Variants of a minibinder against a HicB family antitoxin

The target was a HicB family antitoxin from a type II toxin-antitoxin system.

Target sequence: MIEAKKLHLPVLVEKDEDDLFVVECPLLRGCYTQGKTLDEALKNIHEVIELCLEEQKEEIVEQLDAIQEFSYHVVSVEI

Starting binder sequence: SEEARLLGQVATIEQRLDEVQAMIEQNIAEGKDPELIGWIARYRNTLAKQAEEAKGLTVRSMRRSVKLMTDKIDLLVRLLKAQ

Predicted complex (target, then binder):
């Protein structure tokens, strides 16, 4: 059995008024970046995730292993 | 003006990226972890591209981009010093 440890991490993407993509991985401290295109932003966040994990690896791995499910929901509020 | 101030911060970012490059080269000369150095060097180059692109953004987007780039430079410096 060949085992490569894979982490599945959620990312949040937003697009600002200049069509700049800002991407965040909310499970890692300080894990955000940007890109001119979605593809660039996703490539960039992949690199940042690796750097953040290198810094936070021991602290965060136990927390990530405890996660059973990711899901996405929208809540509307009146302001 | 706020635009002039933010462009000055982009220039500071570019200067800090040159300093990061010097730290990378020092870590290489000291025989430190080449795989981690490679990841850092690749992302340093990404930040240099972002800094140049930031000069064409609106004030609001530039303000956000400067913060994001600064935070990532801080991360690279911490990783290089922790070696």
């Amino acid at each position: 059995m060949i085992e490569a440890k894979k982490l599945h991490l959620p990312v949040l993407v937003e697009k600002d008024e200049d069509d700049l993509f800002v991407v965040e991985c909310p499970l890692l401290r300080g894990c955000y970046t940007q890109g001119k295109t979605l593809d660039e932003a996703l490539k960039n966040i992949h690199e940042v995730i690796e750097l953040c994990l290198e810094e936070q690896k021991e602290e965060i791995v136990e927390q990530l292993d405890a996660i059973q499910e990711f899901s996405y929901h929208v809540v509307s509020v009146e302001i | 003006s706020e635009e002039a101030r933010l462009l000055g911060q982009v220039a500071t970012i570019e200067q800090r990226l040159d300093e990061v490059q010097a730290m990378i080269e020092q870590n290489i000369a000291e025989g430190k972890d080449p795989e981690l150095i490679g990841w850092i060097a690749r992302y340093r180059n990404t930040l240099a591209k972002q800094a140049e692109e930031a000069k064409g953004l609106t004030v609001r987007s530039m303000r956000r981009s400067v913060k994001l780039m600064t935070d990532k430079i801080d991360l690279l410096v911490r990783l290089l010093k922790a070696q």

All structures and binding outcomes described here were computed by a predictive model, and none was measured.

The first mutant, W39L+Q50Y+L76E, was predicted to bind far worse than the starting binder, which served as the baseline. Originally, binder W39 lay against target E50, binder Q50 hydrogen-bonded to both the backbone and side chain of target Q34, and binder L76 grazed target L51. The mutant could not be placed on the target with confidence, so there were no new contacts to examine and no way to apportion the loss. The mutations were discarded.

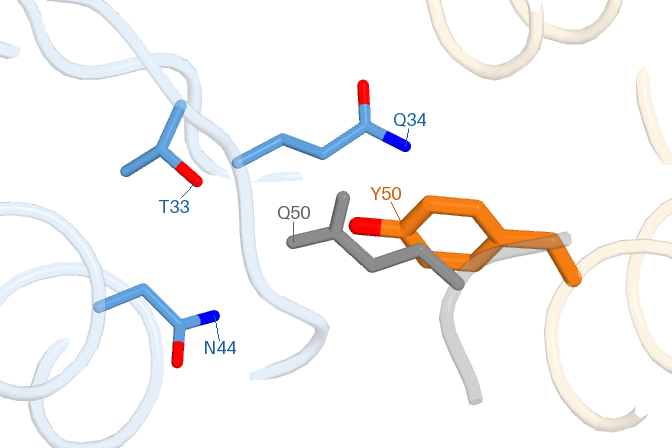
Q50Y near target T33, Q34 and N44, with the old side chain in gray, the new one in orange and target residues in blue. Each close-up shows one of several predicted models, with close polar atoms joined by dashes; some don't hold up in repeat predictions, and the text doesn't count them.

W39K+R42A+L68Y ranked higher than the start and became the baseline. In the binder's third helix, L68 had rested on the target's strand residues V22, Y32 and Q34, whereas the tyrosine lay across Y32, T33 and Q34. In the second helix, K39 replaced the tryptophan against target E50, and A42 gave up a marginal contact with target E47. A broad ring on the strand and a positive charge beside a glutamate were both plausible benefits, but neither was tested alone.

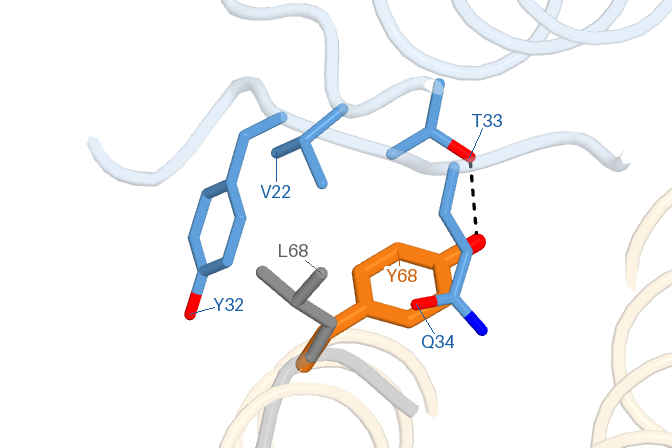
L68Y with target V22, Y32, T33 and Q34.

K49H, in the binder's second helix, was predicted to strengthen binding and was carried forward. The lysine had formed a salt bridge with target E40, while the histidine made no lasting contact with the target. Elsewhere, binder Y43 gained contact with target N44, and binder L75 lost contact with target L51. These changes did not readily explain the gain, although they suggested that the salt bridge was dispensable.

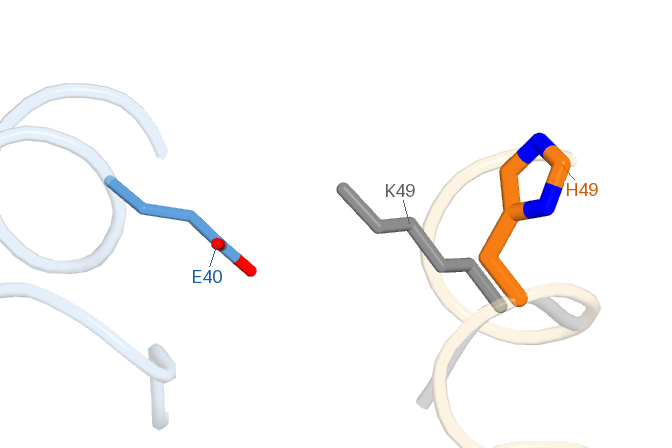
K49H with target E40.

The predicted effect of L36K was strongly negative, and the baseline kept its leucine. Both side chains lay against target E54 from the binder's second helix, but in the mutant, binder K39 switched its salt bridge from target E50 to E54. A second lysine about one turn from K39 may have disturbed the local charge pairing, or the helix may have needed leucine's nonpolar bulk. A nearby acid was not enough to make a positive charge useful.

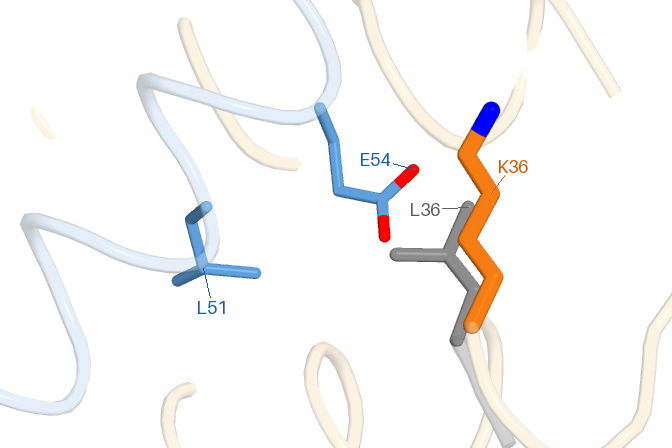
L36K with target L51 and E54.

With K72N, the modelled interface improved, and the mutation joined the baseline. From the binder's third helix, the lysine had hydrogen-bonded to the backbone of target G30 and leaned on target Y32 and V48. The asparagine bonded instead to the backbone of Y32. A short amide is well suited to pairing with exposed backbone groups on a strand, and it may have let the binder settle more favorably. Consistent with this, binder Q50 gained a hydrogen bond to target T33 and packing against Q34, and binder L57 reached target L20, although binder R60 and Y68 lost some contacts.

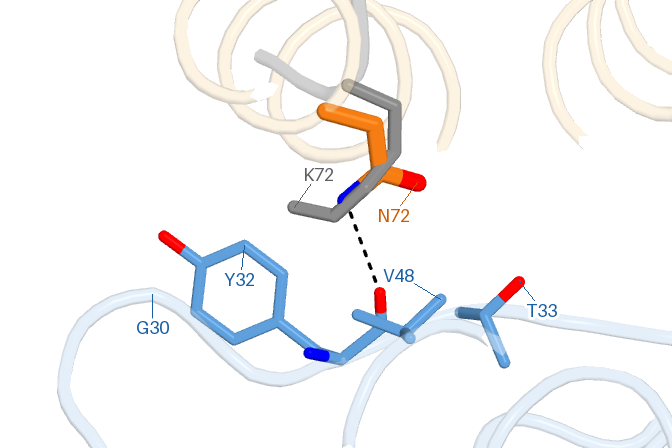
K72N with target G30, Y32, T33 and V48.

T46K+R64K+Y68W was predicted to weaken binding and was set aside. Binder K46, in the second helix, turned faint contacts into a hydrogen bond with target N44 and a salt bridge with E47. In the third helix, K64 kept the arginine's salt bridge to target E14 but lost those contacts it had made with D16 and V22. Binder W68 also left target V22, engaging Q34 instead, while binder Q50 lost its bond to target T33. The losses along the strands may have outweighed the gains, though no single mutation could be blamed.

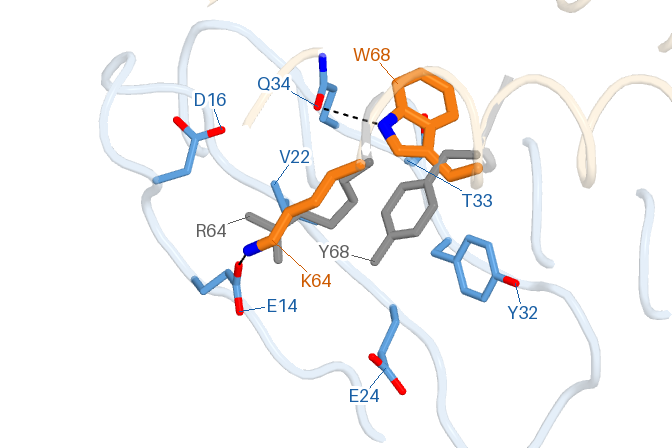
Y68W and R64K with target E14, D16, V22, E24, Y32, T33 and Q34.

I40V ranked about level with the baseline and was not adopted. Either side chain at this second-helix position only brushed target L51, and binder L76 gained contact with that leucine in the mutant. So peripheral a contact apparently tolerated the loss of one carbon.

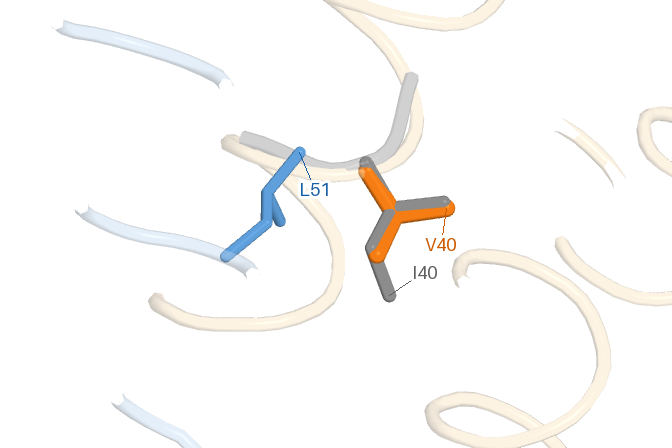
I40V with target L51.

L36R+I40Y+N72W ranked far lower, leaving the baseline unchanged. Taken singly, the new contacts looked reasonable: binder R36 replaced packing on target E54 with a salt bridge, Y40 made fuller contact with target L51, and W72 kept the bond to the target Y32 backbone while reaching V48. However, binder Y43 lost its hydrogen bond to target T33, Q50 its packing against target Q34, and R60 its salt bridge to target E17. The larger side chains together may have shifted the binder out of its earlier fit.

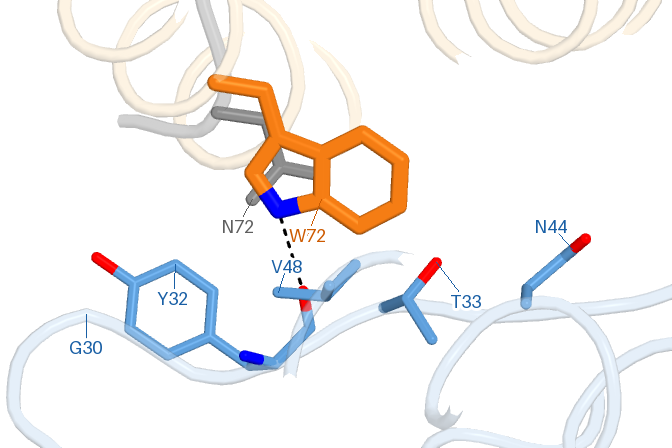
N72W with target G30, Y32, T33, N44 and V48.

The predicted effect of A42K was neutral, so alanine stayed. Where the binder's alanine had scarcely reached target E47, the lysine lay against it and formed a salt bridge, but it also approached the like charge of target K43. Attraction and repulsion may have cancelled, or the new ion pair may have been worth little.

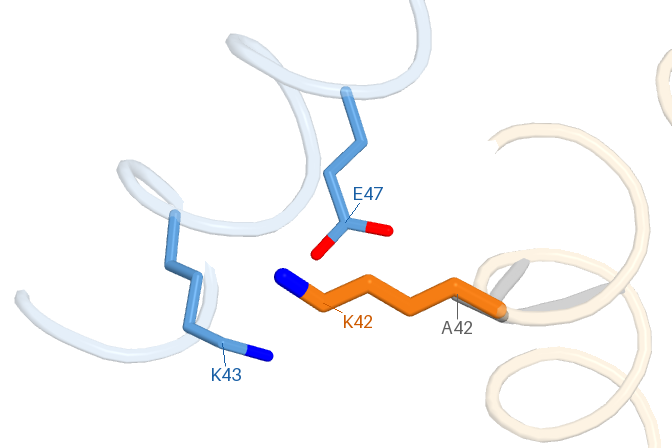
A42K with target K43 and E47.

With T46I+R78Q+L79V, the modelled interface deteriorated, and the mutant was dropped. Binder position 46 remained marginal. Near the end of the third helix, Q78 lost the arginine's salt bridge to target E55, and V79 touched only E55 where leucine had spanned target L51, E54 and E55. A looser hold on this target helix was a likely cause, although the mutations were not separated.

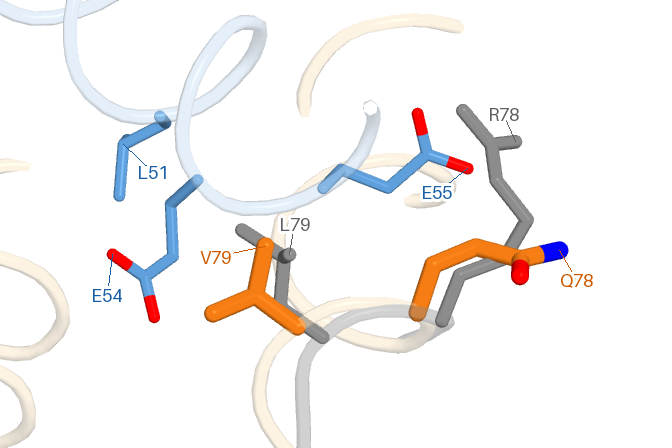
L79V and R78Q with target L51, E54 and E55.

Y43K+R64F+N72L was predicted to bind much worse and was not kept. Binder K43 gained a salt bridge to target E47 but lost the tyrosine's hydrogen bond to T33 and its packing against N44 and V48. Binder F64 lay on target V22 and Y32 without the arginine's salt bridges to E14 and D16. Binder L72 touched target V48 but no longer bonded to the Y32 backbone. Together, the mutations removed polar links to the target's strands, for which the new contacts apparently could not compensate.

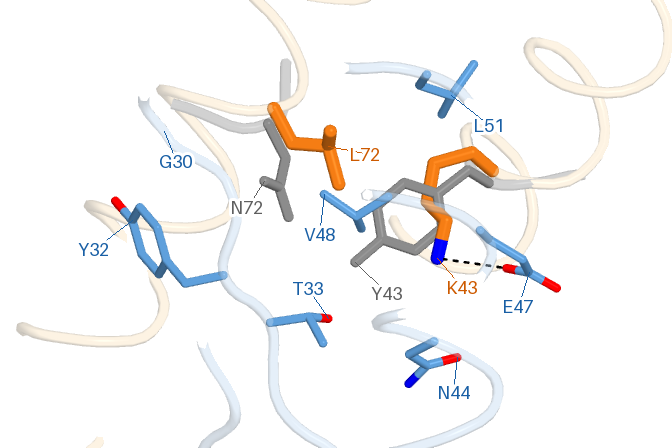
Y43K and N72L with target G30, Y32, T33, N44, E47, V48 and L51.

S61R was predicted to weaken binding greatly, and serine was retained. Near the start of the binder's third helix, its hydroxyl had hydrogen-bonded to target D16 and D18. The arginine spread over target D16, D18 and L20 and bonded to the D18 backbone, while binder T58 lost its contacts with target E17 and binder R64 its salt bridge to D16. Despite its complementary charge, arginine was probably too large for this closely knit polar site.

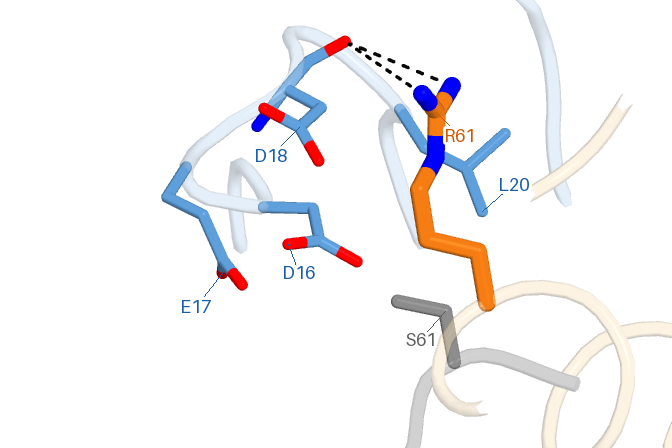
S61R with target D16, E17, D18 and L20.

S61T left predicted binding essentially unchanged and was not carried forward. The threonine kept a hydrogen bond to target D18 and rested against it, although the bond to D16 disappeared. Set beside the arginine result, this suggested that a small hydroxyl-bearing side chain mattered more than the exact set of bonds.

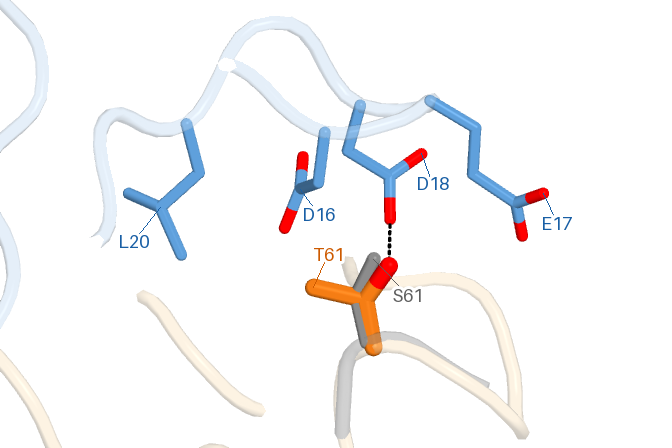
S61T with target D16, E17, D18 and L20.

Y43R ranked lower than the baseline and was discarded. The arginine preserved the tyrosine's hydrogen bond to target T33 and its contacts with V48 and L51, but not those with N44 and E47. Binder Q50 also lost its bond to target T33. One likely cost was placing a charged group beside a nonpolar patch of the target helix.

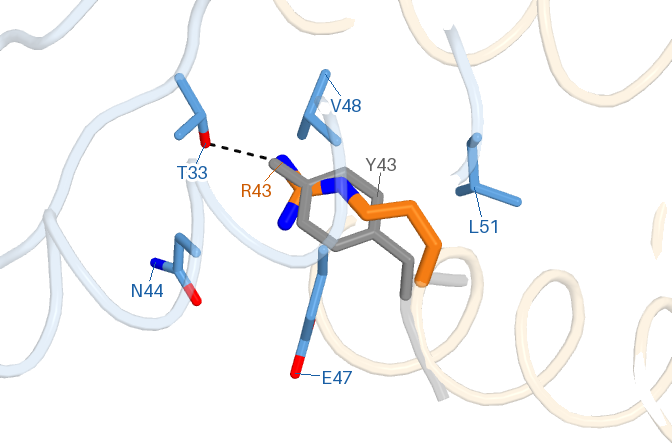
Y43R with target T33, N44, E47, V48 and L51.

A42S was predicted to bind about as well as the baseline, which stayed in place. The binder's serine converted a slight contact with target E47 into a hydrogen bond. As with lysine here, the added polar interaction brought no evident benefit, perhaps because water could satisfy the glutamate equally well.

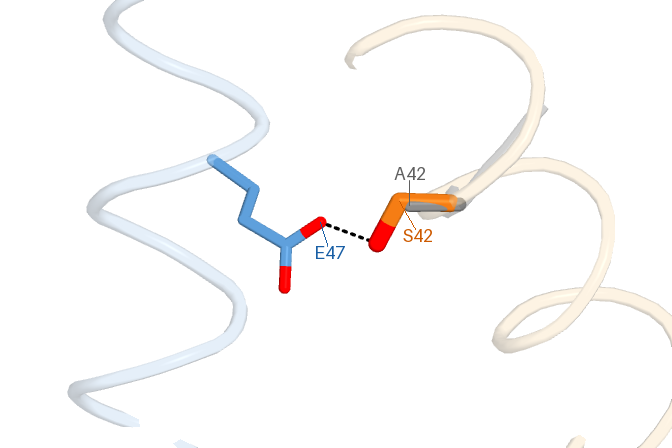
A42S with target E47.

Y43L ranked about the same as the baseline and was not adopted. The leucine kept only the contacts with target V48 and L51, losing the hydrogen bond to T33. Nearby, binder K39 exchanged its salt bridge for packing against target E50 and L51, and binder T46 bonded to target E47. Since arginine kept the T33 bond yet ranked lower, uncharged packing appeared to be the main requirement at binder position 43.

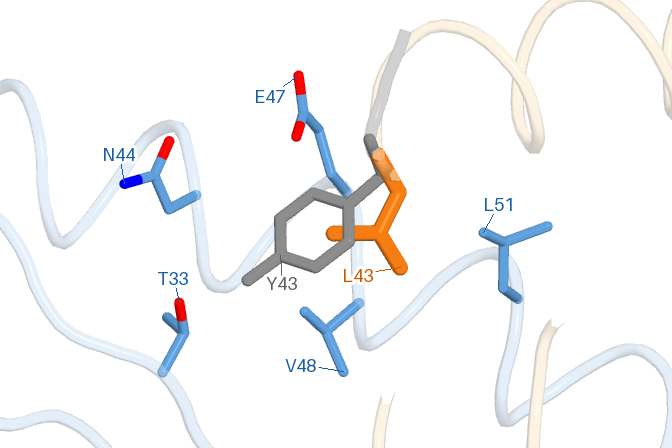
Y43L with target T33, N44, E47, V48 and L51.

The best design overall carried W39K+R42A+K49H+L68Y+K72N. It was predicted to bind far better than the start, with a confidently modelled interface.

Final binder sequence: SEEARLLGQVATIEQRLDEVQAMIEQNIAEGKDPELIGKIAAYRNTLAHQAEEAKGLTVRSMRRSVKYMTDNIDLLVRLLKAQ

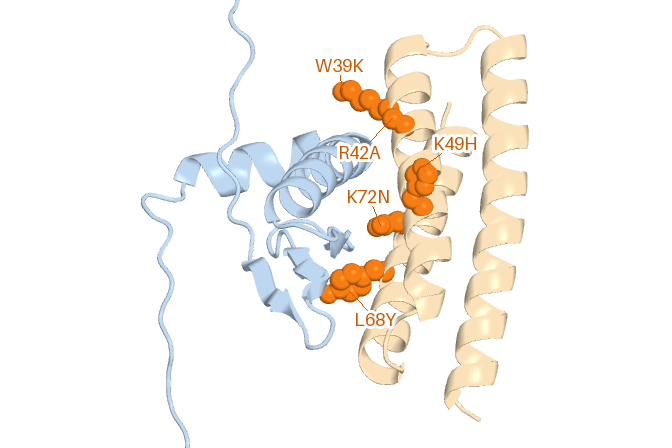
The final complex, with the target in pale blue, the binder in pale orange and side chains that differ from the start as orange spheres.

The predictions favored a binder that engaged three neighboring parts of this target. At the acidic stretch of target E14, D16, E17 and D18, binder T58, R60 and R64 supplied hydrogen bonds and salt bridges, and position 61 was best kept small, as serine or threonine. Along the target strand from Y32 to Q34, the favored binder offered polar Q50, S65 and D71, a short amide at 72, and a tyrosine at 68 whose individual benefit was not isolated. Against the target helix bearing V48, L51, E54 and E55, it presented tyrosine or leucine at 43, leucines at 36, 75 and 79, and arginine at 78.

The predictions disfavored positive charge at binder positions 36 and 43, a long side chain at 61, and combinations that replaced R64 or shortened R78 and L79. Extra polar contacts from position 42 earned nothing, and the salt bridge from 49 was not needed. Although the target surface was acidic, the modelled advantage lay with side chains that fitted their sites in size and polarity, more than with added positive charge.